The target was an HPr domain-containing protein from Lentisphaerota.

Target sequence: MLERKVVIRNQAGIHCRPSSMILMAAQEFPGCRFKVTSRNGDSDLTSILSLISLGLERGNEVTITADGAEEEAAMEKIAHLFSFEFDFPRE

Starting minibinder sequence: SSLQNIVFDGITPKERISTLRRLLRYVRKMPGNDKPEVRKAARMAERILTRLARKYKKGKATRKDAKAADAAAMKLVLAIEKALN

In silico complex, binder last:
């Protein structure tokens, strides 16, 4: 089981598009279980509504756990997406 | 606790209802909300929300109802993305 703290960097936070991208990425690792903990609640990355309901904004911190098959690759991808700037394309 | 407080996949039925309502309110104000894909997904989400809210009020919301709301929300989110791109 891996655990990592990540800060949200996206200007508009984790809204519709970031949420869908994160959930789809989690599905690439079916043998891995996730938990995302925030000040407003938890999500296990199996429900788009649960992730959206967290109301994550730029600057908020989450703790991500990944447990199972390919957990290191899974953590790298999921943690990257939570910190990604979806609204401002990178150079 | 009561069925109304049962957590399915990280949130309660009440939180699902509230979040889906918020998502549908966003759709009503977004550019491109008249595109067929958005309209179809929004109508389905509205029906699912109405059913979930009714069952929740009666204490009869189930895991299947929660999964249906999540599926409708995901289809709606994908339609929004397509309409805005």
């Amino acid at each position: 089981m891996l655990e990592r703290k990540v800060v949200i960097r996206n200007q508009a936070g984790i809204h519709c598009r970031p949420s869908s991208m994160i959930l789809m990425a989690a599905q690439e690792f079916p043998g891995c279980r996730f938990k995302v903990t925030s000040r407003n609640g938890d999500s296990d990355l199996t429900s788009i509504l649960s992730l959206i309901s967290l109301g994550l904004e730029r600057g908020n911190e989450v703790t991500i756990t990944a447990d199972g098959a390919e957990e290191e690759a899974a953590m790298e991808k999921i943690a990257h997406l939570f910190s990604f700037e979806f609204d401002f394309p990178r150079e | 606790s009561s069925l109304q407080n049962i957590v399915f996949d990280g949130i309660t039925p009440k939180e699902r209802i509230s979040t889906l309502r918020r998502l549908l309110r966003y759709v009503r104000k977004m550019p491109g909300n008249d595109k067929p894909e958005v309209r179809k997904a929004a109508r389905m989400a509205e029906r699912i929300l109405t059913r979930l809210a009714r069952k929740y009020k009666k204490g009869k919301a189930t895991r299947k109802d929660a999964k249906a709301a999540d599926a409708a929300a995901m289809k709606l989110v994908l339609a929004i993305e397509k309409a805005l791109n």

All structures and binding outcomes described here were predicted by computation, and none was measured in an assay.

## Mutant 1: G10R

In the starting design, the first parent, binder loop residue G10 only grazed target D42. Arginine here was predicted to weaken binding. The mutant could not be placed reliably on the target, perhaps because the loop needed glycine's flexibility.

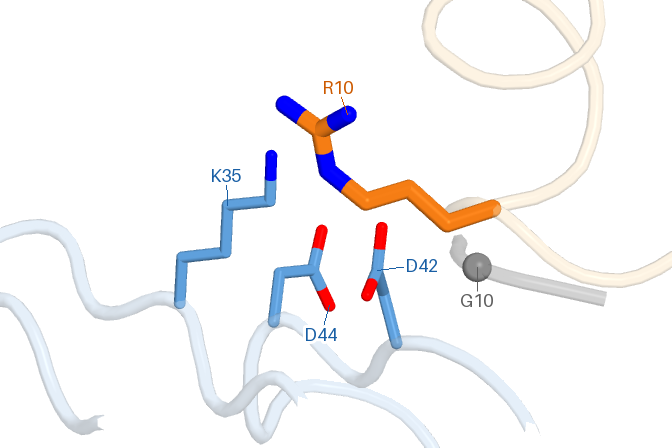
G10R near target K35, D42 and D44, with the old residue gray, the new one orange and the target's residues blue. Only one of the repeated predictions is pictured each time, with dashes for its possible hydrogen bonds; the text goes by what most predictions agree on, which may be fewer bonds.

## Mutant 2: R16S

R16S shortened a side chain of binder helix 1 that lay against target L49. It was predicted to diminish binding greatly. No dependable binding mode emerged, and serine may have been too small to cover this part of the interface.

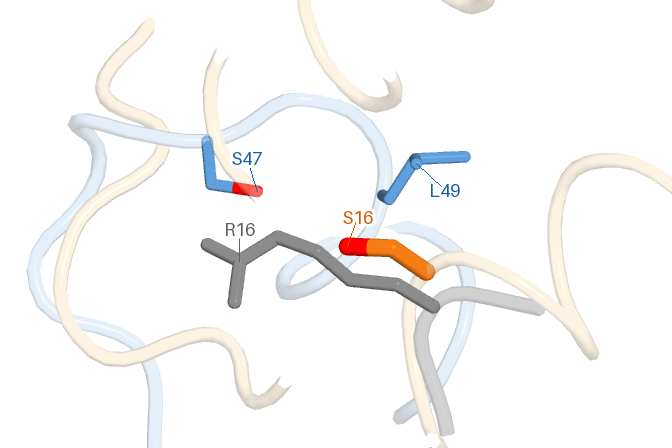
R16S overlaid on the parent's pose, with target S47 and L49.

## Mutant 3: E81V

E81, in binder helix 3, rested on target R17 and hydrogen-bonded to target S20. Valine was predicted to boost binding substantially, and this mutant became the parent. V81 kept the R17 contact without the hydrogen bond, suggesting that compact nonpolar packing suited the site better than a flexible, charged group.

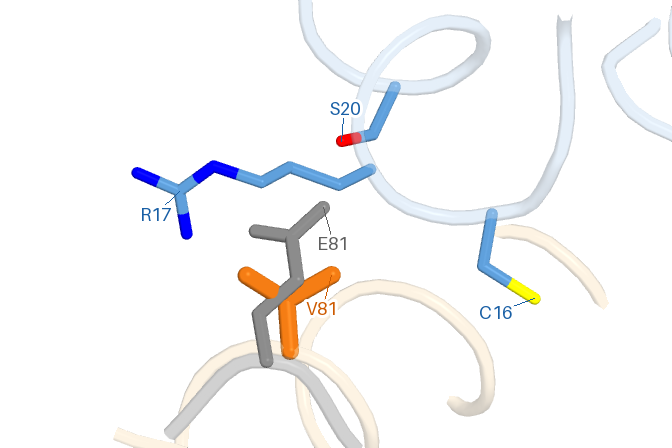
E81V beside target C16, R17 and S20.

## Mutant 4: D9N, R16Y, N85Q

Before these mutations, binder loop residue D9 sat near the like-charged target D44, binder R16 contacted target L49, and the binder's terminal N85 hydrogen-bonded to target R17. Together the changes were predicted to weaken binding. N9 brushed target D42, S43 and D44, Y16 still met L49, and Q85 had no stable partner. Binder D70 gained hydrogen bonds to the backbone of target I48 and L49, while binder L20 lost contact with L49. The losses may have outweighed the gains, but no single mutation could be blamed.

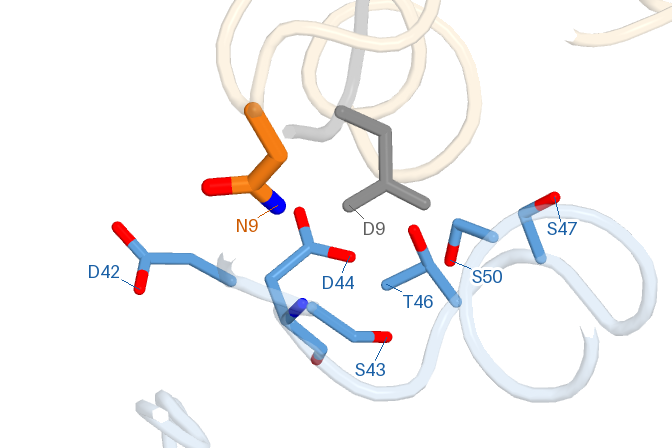
D9N with nearby target residues, including D42, S43 and D44.

## Mutant 5: A73W

Tryptophan replaced A73 of binder helix 3, whose methyl group touched target L49. The change was predicted to weaken binding severely. The complex became ill-defined, probably because the indole ring could not fit this close contact.

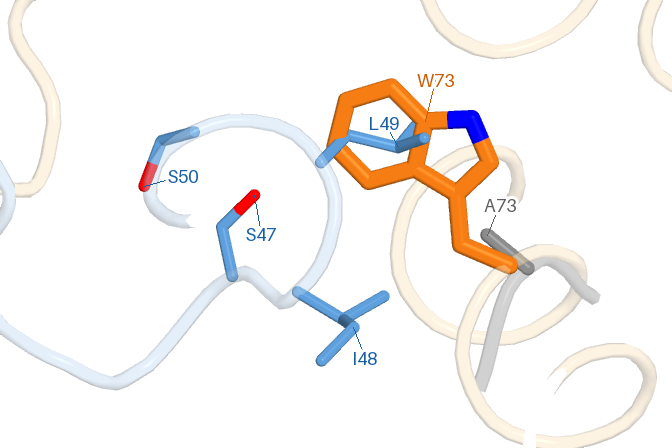
A73W superimposed on the parent's pose, with target S47, I48, L49 and S50.

## Mutant 6: V81W

Binder V81 lay against target R17. Enlarging it to tryptophan was predicted to diminish binding sharply. W81 made no lasting target contact, binder V77 gained contacts with target S20 and I48, and binder M74 left S20. The ring was likely too bulky for valine's place.

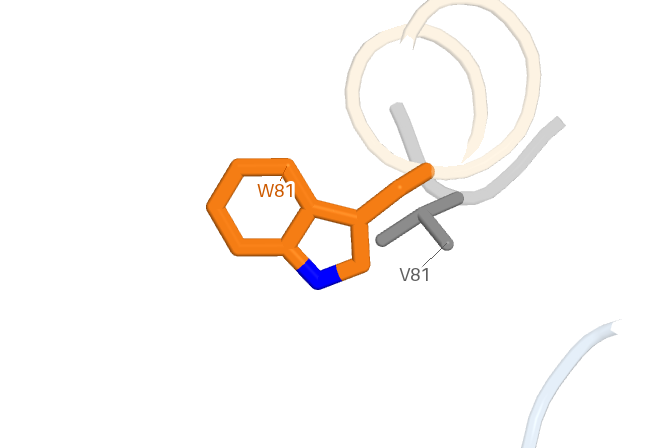
V81W with the parent binder overlaid on the new pose and no target residue close enough to draw.

## Mutant 7: A68K

A68, in binder helix 3, had no persistent contact with the target. Lysine there was predicted to weaken binding markedly. K68 also lacked a target partner, although the binder shifted position. The contacts did not explain the loss.

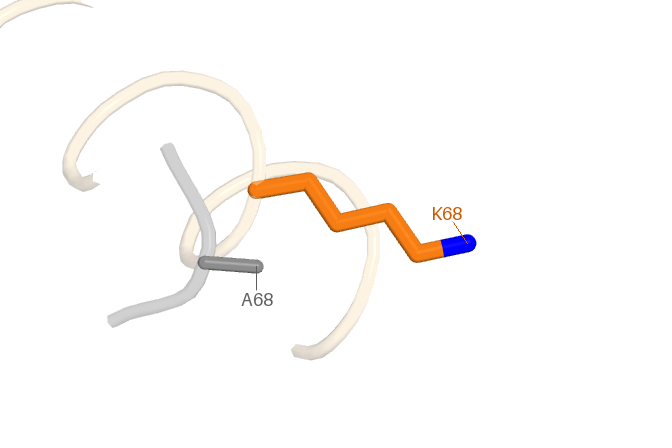
A68K, with no target residue near enough to show.

## Mutant 8: R16A, A69K, N85S

In the parent, binder R16 rested on target L49, A69 of binder helix 3 skimmed the same leucine, and binder N85 hydrogen-bonded to target R17. The triple mutation was predicted to diminish binding greatly. No reliable arrangement was found. Shortening two contacting side chains and adding a charge near L49 could each have contributed.

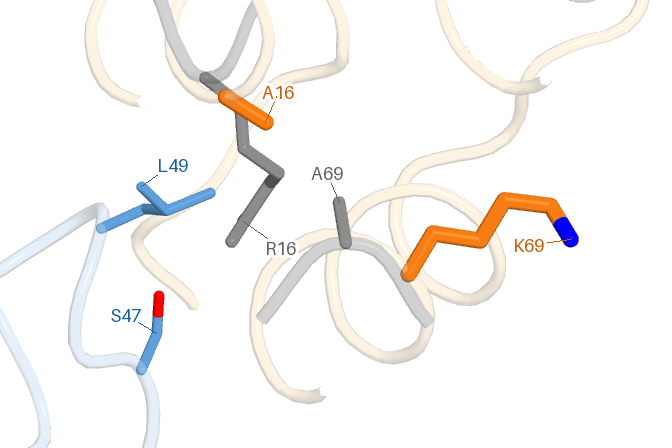
R16A and A69K placed on the parent's pose, with target S47 and L49.

## Mutant 9: M74H

M74 reached from binder helix 3 to target S20 and I48. Its replacement by histidine was predicted to weaken binding considerably. H74 retained only a marginal contact with I48, suggesting that a rigid polar ring could not reproduce methionine's flexible nonpolar packing.

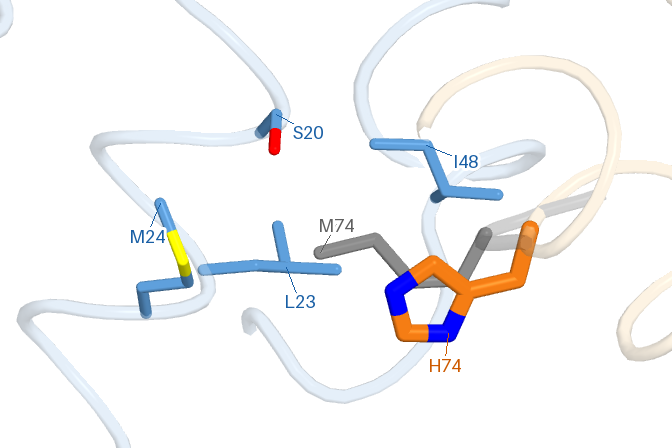
M74H facing target S20, L23, M24 and I48.

## Mutant 10: M74P

Proline replaced the same binder methionine, the partner of target S20 and I48. This was predicted to diminish binding steeply. The binder's placement became uncertain, plausibly because proline both disrupted the helix and lacked methionine's reach.

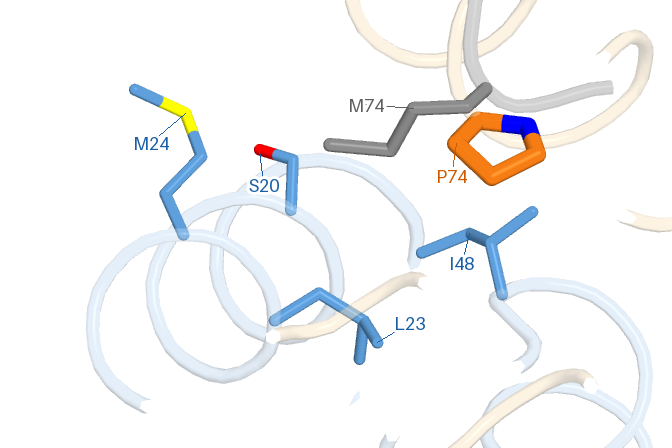
M74P overlaid on the parent's pose, with target S20, L23, M24 and I48.

## Mutant 11: D70W

D70, in binder helix 3, sat against target S47 and hydrogen-bonded to it. Tryptophan was predicted to weaken binding greatly. Modelling gave no trustworthy complex, and the likely causes were loss of the hydrogen-bonding carboxylate and crowding by the ring.

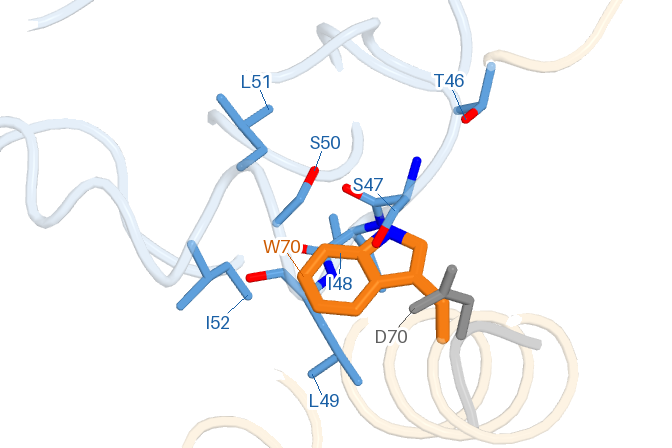
D70W set on the parent's pose, beside target residues T46 through I52.

## Mutant 12: V77Y

V77 of binder helix 3 contacted target C16. A tyrosine at this position was predicted to weaken binding sharply. The mutant had no well-defined position on the target, probably because the ring overfilled a space suited to valine.

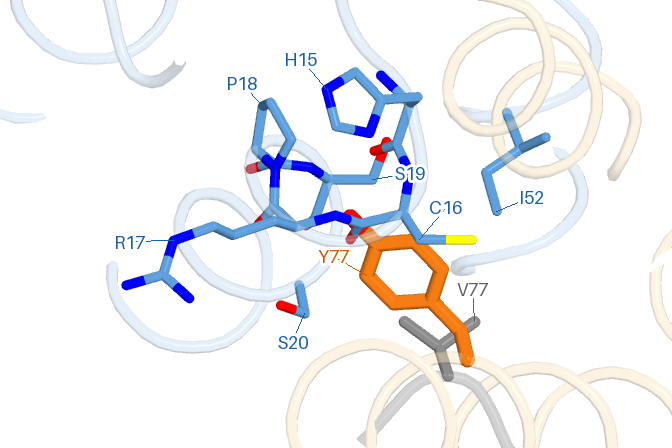
V77Y overlaid on the parent's pose, with target residues including H15, C16, R17 and S20.

## Mutant 13: D70Y

Binder D70, the hydrogen-bond partner of target S47, was changed to tyrosine. The mutation was predicted to diminish binding severely. The binding mode was unresolved, suggesting that a hydroxyl on a long aromatic side chain could not stand in for a short carboxylate.

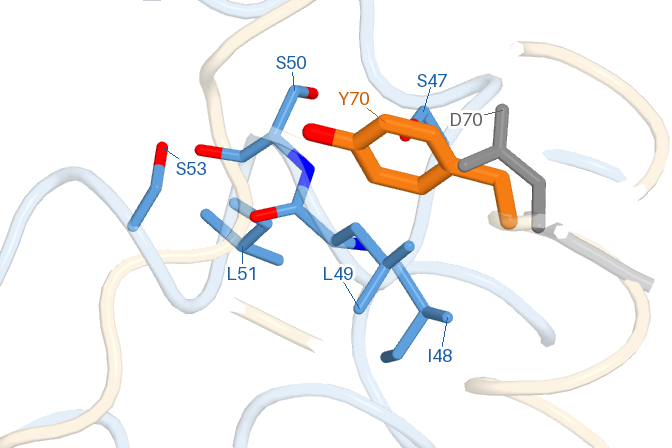
D70Y superimposed on the parent's pose, with target residues including S47, I48 and L49.

## Mutant 14: T19I

T19, in binder helix 1, nestled against target L49, I52 and S53. Isoleucine was predicted to weaken binding greatly. No convincing complex resulted. The site may have been too snug for the longer branch, or may have depended on threonine's hydroxyl.

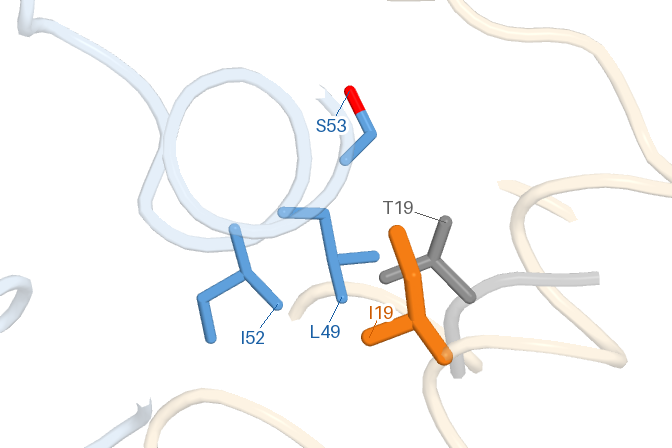
T19I beside target L49, I52 and S53.

## Mutant 15: A73L

Leucine took the place of binder A73, which abutted target L49. Binding was predicted to diminish steeply. As with tryptophan, the binder could not be positioned with confidence, implying that there was room here only for a small side chain.

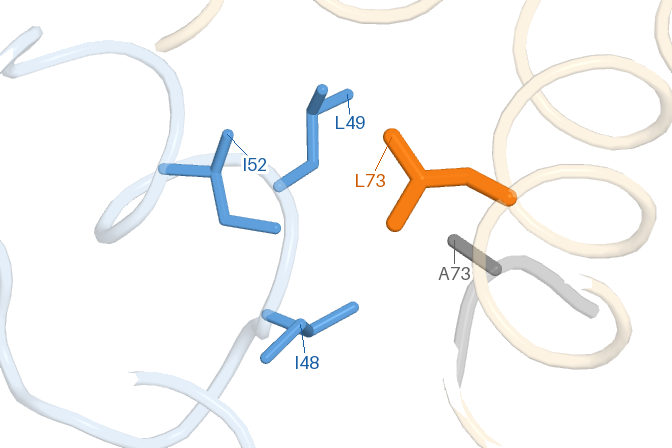
A73L facing target I48, L49 and I52.

## Mutant 16: E15K

E15 of binder helix 1 had no consistent target partner. Reversing its charge with lysine was predicted to strengthen binding, and this mutant became the parent. K15 hydrogen-bonded to the backbone of target N40 and leaned on target S53, while binder I11 lost its S53 contact. The gain likely came from lysine's reach and its ability, which glutamate lacks, to donate a hydrogen bond to a backbone carbonyl.

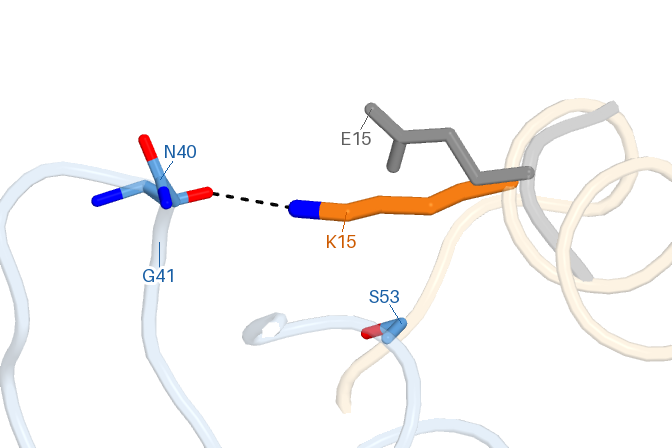
E15K near target N40, G41 and S53.

## Mutant 17: D9G, R16I, K40R

In the new parent, binder D9 lightly brushed target D44, T46, S47 and S50. Binder R16 hydrogen-bonded to target S47 and lay against L49, while K40 of binder helix 2 had no regular target contact. The three mutations together were predicted to boost binding and were kept. The backbone of G9 hydrogen-bonded to target S50 and to the backbone of D44, and binder F8 gained a contact with S47. I16 only grazed L49, and binder R40 remained without a target partner. Removing the aspartate may have let the loop approach the acidic D44, although none of these mutations was tested alone.

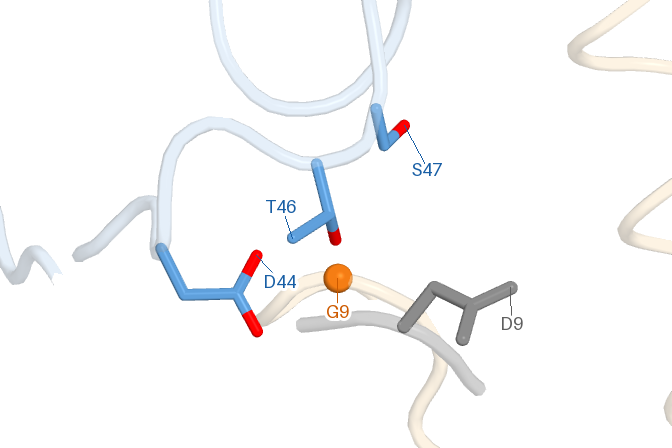
D9G beside target D44, T46 and S47.

## Final design and target preferences

The best design was mutant 17, which carried D9G, E15K, R16I, K40R and E81V. It was predicted to bind far more strongly than the starting design, through a confidently modelled interface.

Final minibinder sequence: SSLQNIVFGGITPKKIISTLRRLLRYVRKMPGNDKPEVRRAARMAERILTRLARKYKKGKATRKDAKAADAAAMKLVLAIVKALN

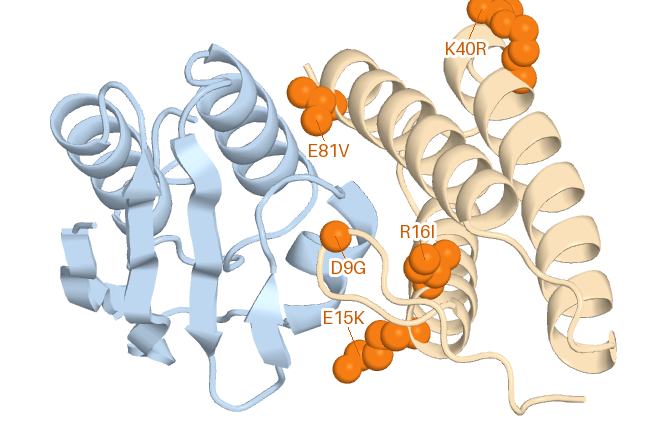
The whole final complex, with the target pale blue, the binder pale orange and the side chains that differ from the start as orange spheres.

The predictions favored close packing around target L49, supplied by binder I11, T19, L20 and A73, with threonine at 19 and alanine at 73 preferred to the larger residues tried. Beside this patch, they favored a short carboxylate at binder position 70, which hydrogen-bonded to target S47 and the backbone of I48 and L49. Further along helix 3, a flexible methionine at 74 spanned target S20 and I48, while compact valines at 77 and 81 joined I80 against target C16. Binder V81 and N85 also met target R17, and binder Y26 rested on target H15.

At the edge of the interface, the predictions favored lysine over glutamate at binder position 15 and, as part of a combined change, glycine at 9 near target D44. Position 16 accommodated arginine or, in that combination, isoleucine, whereas mutants with serine or alanine there fared poorly. The predictions disfavored arginine at binder position 10, lysine at 68, histidine or proline at 74 and, most consistently, bulky aromatic side chains at 70, 73, 77 and 81.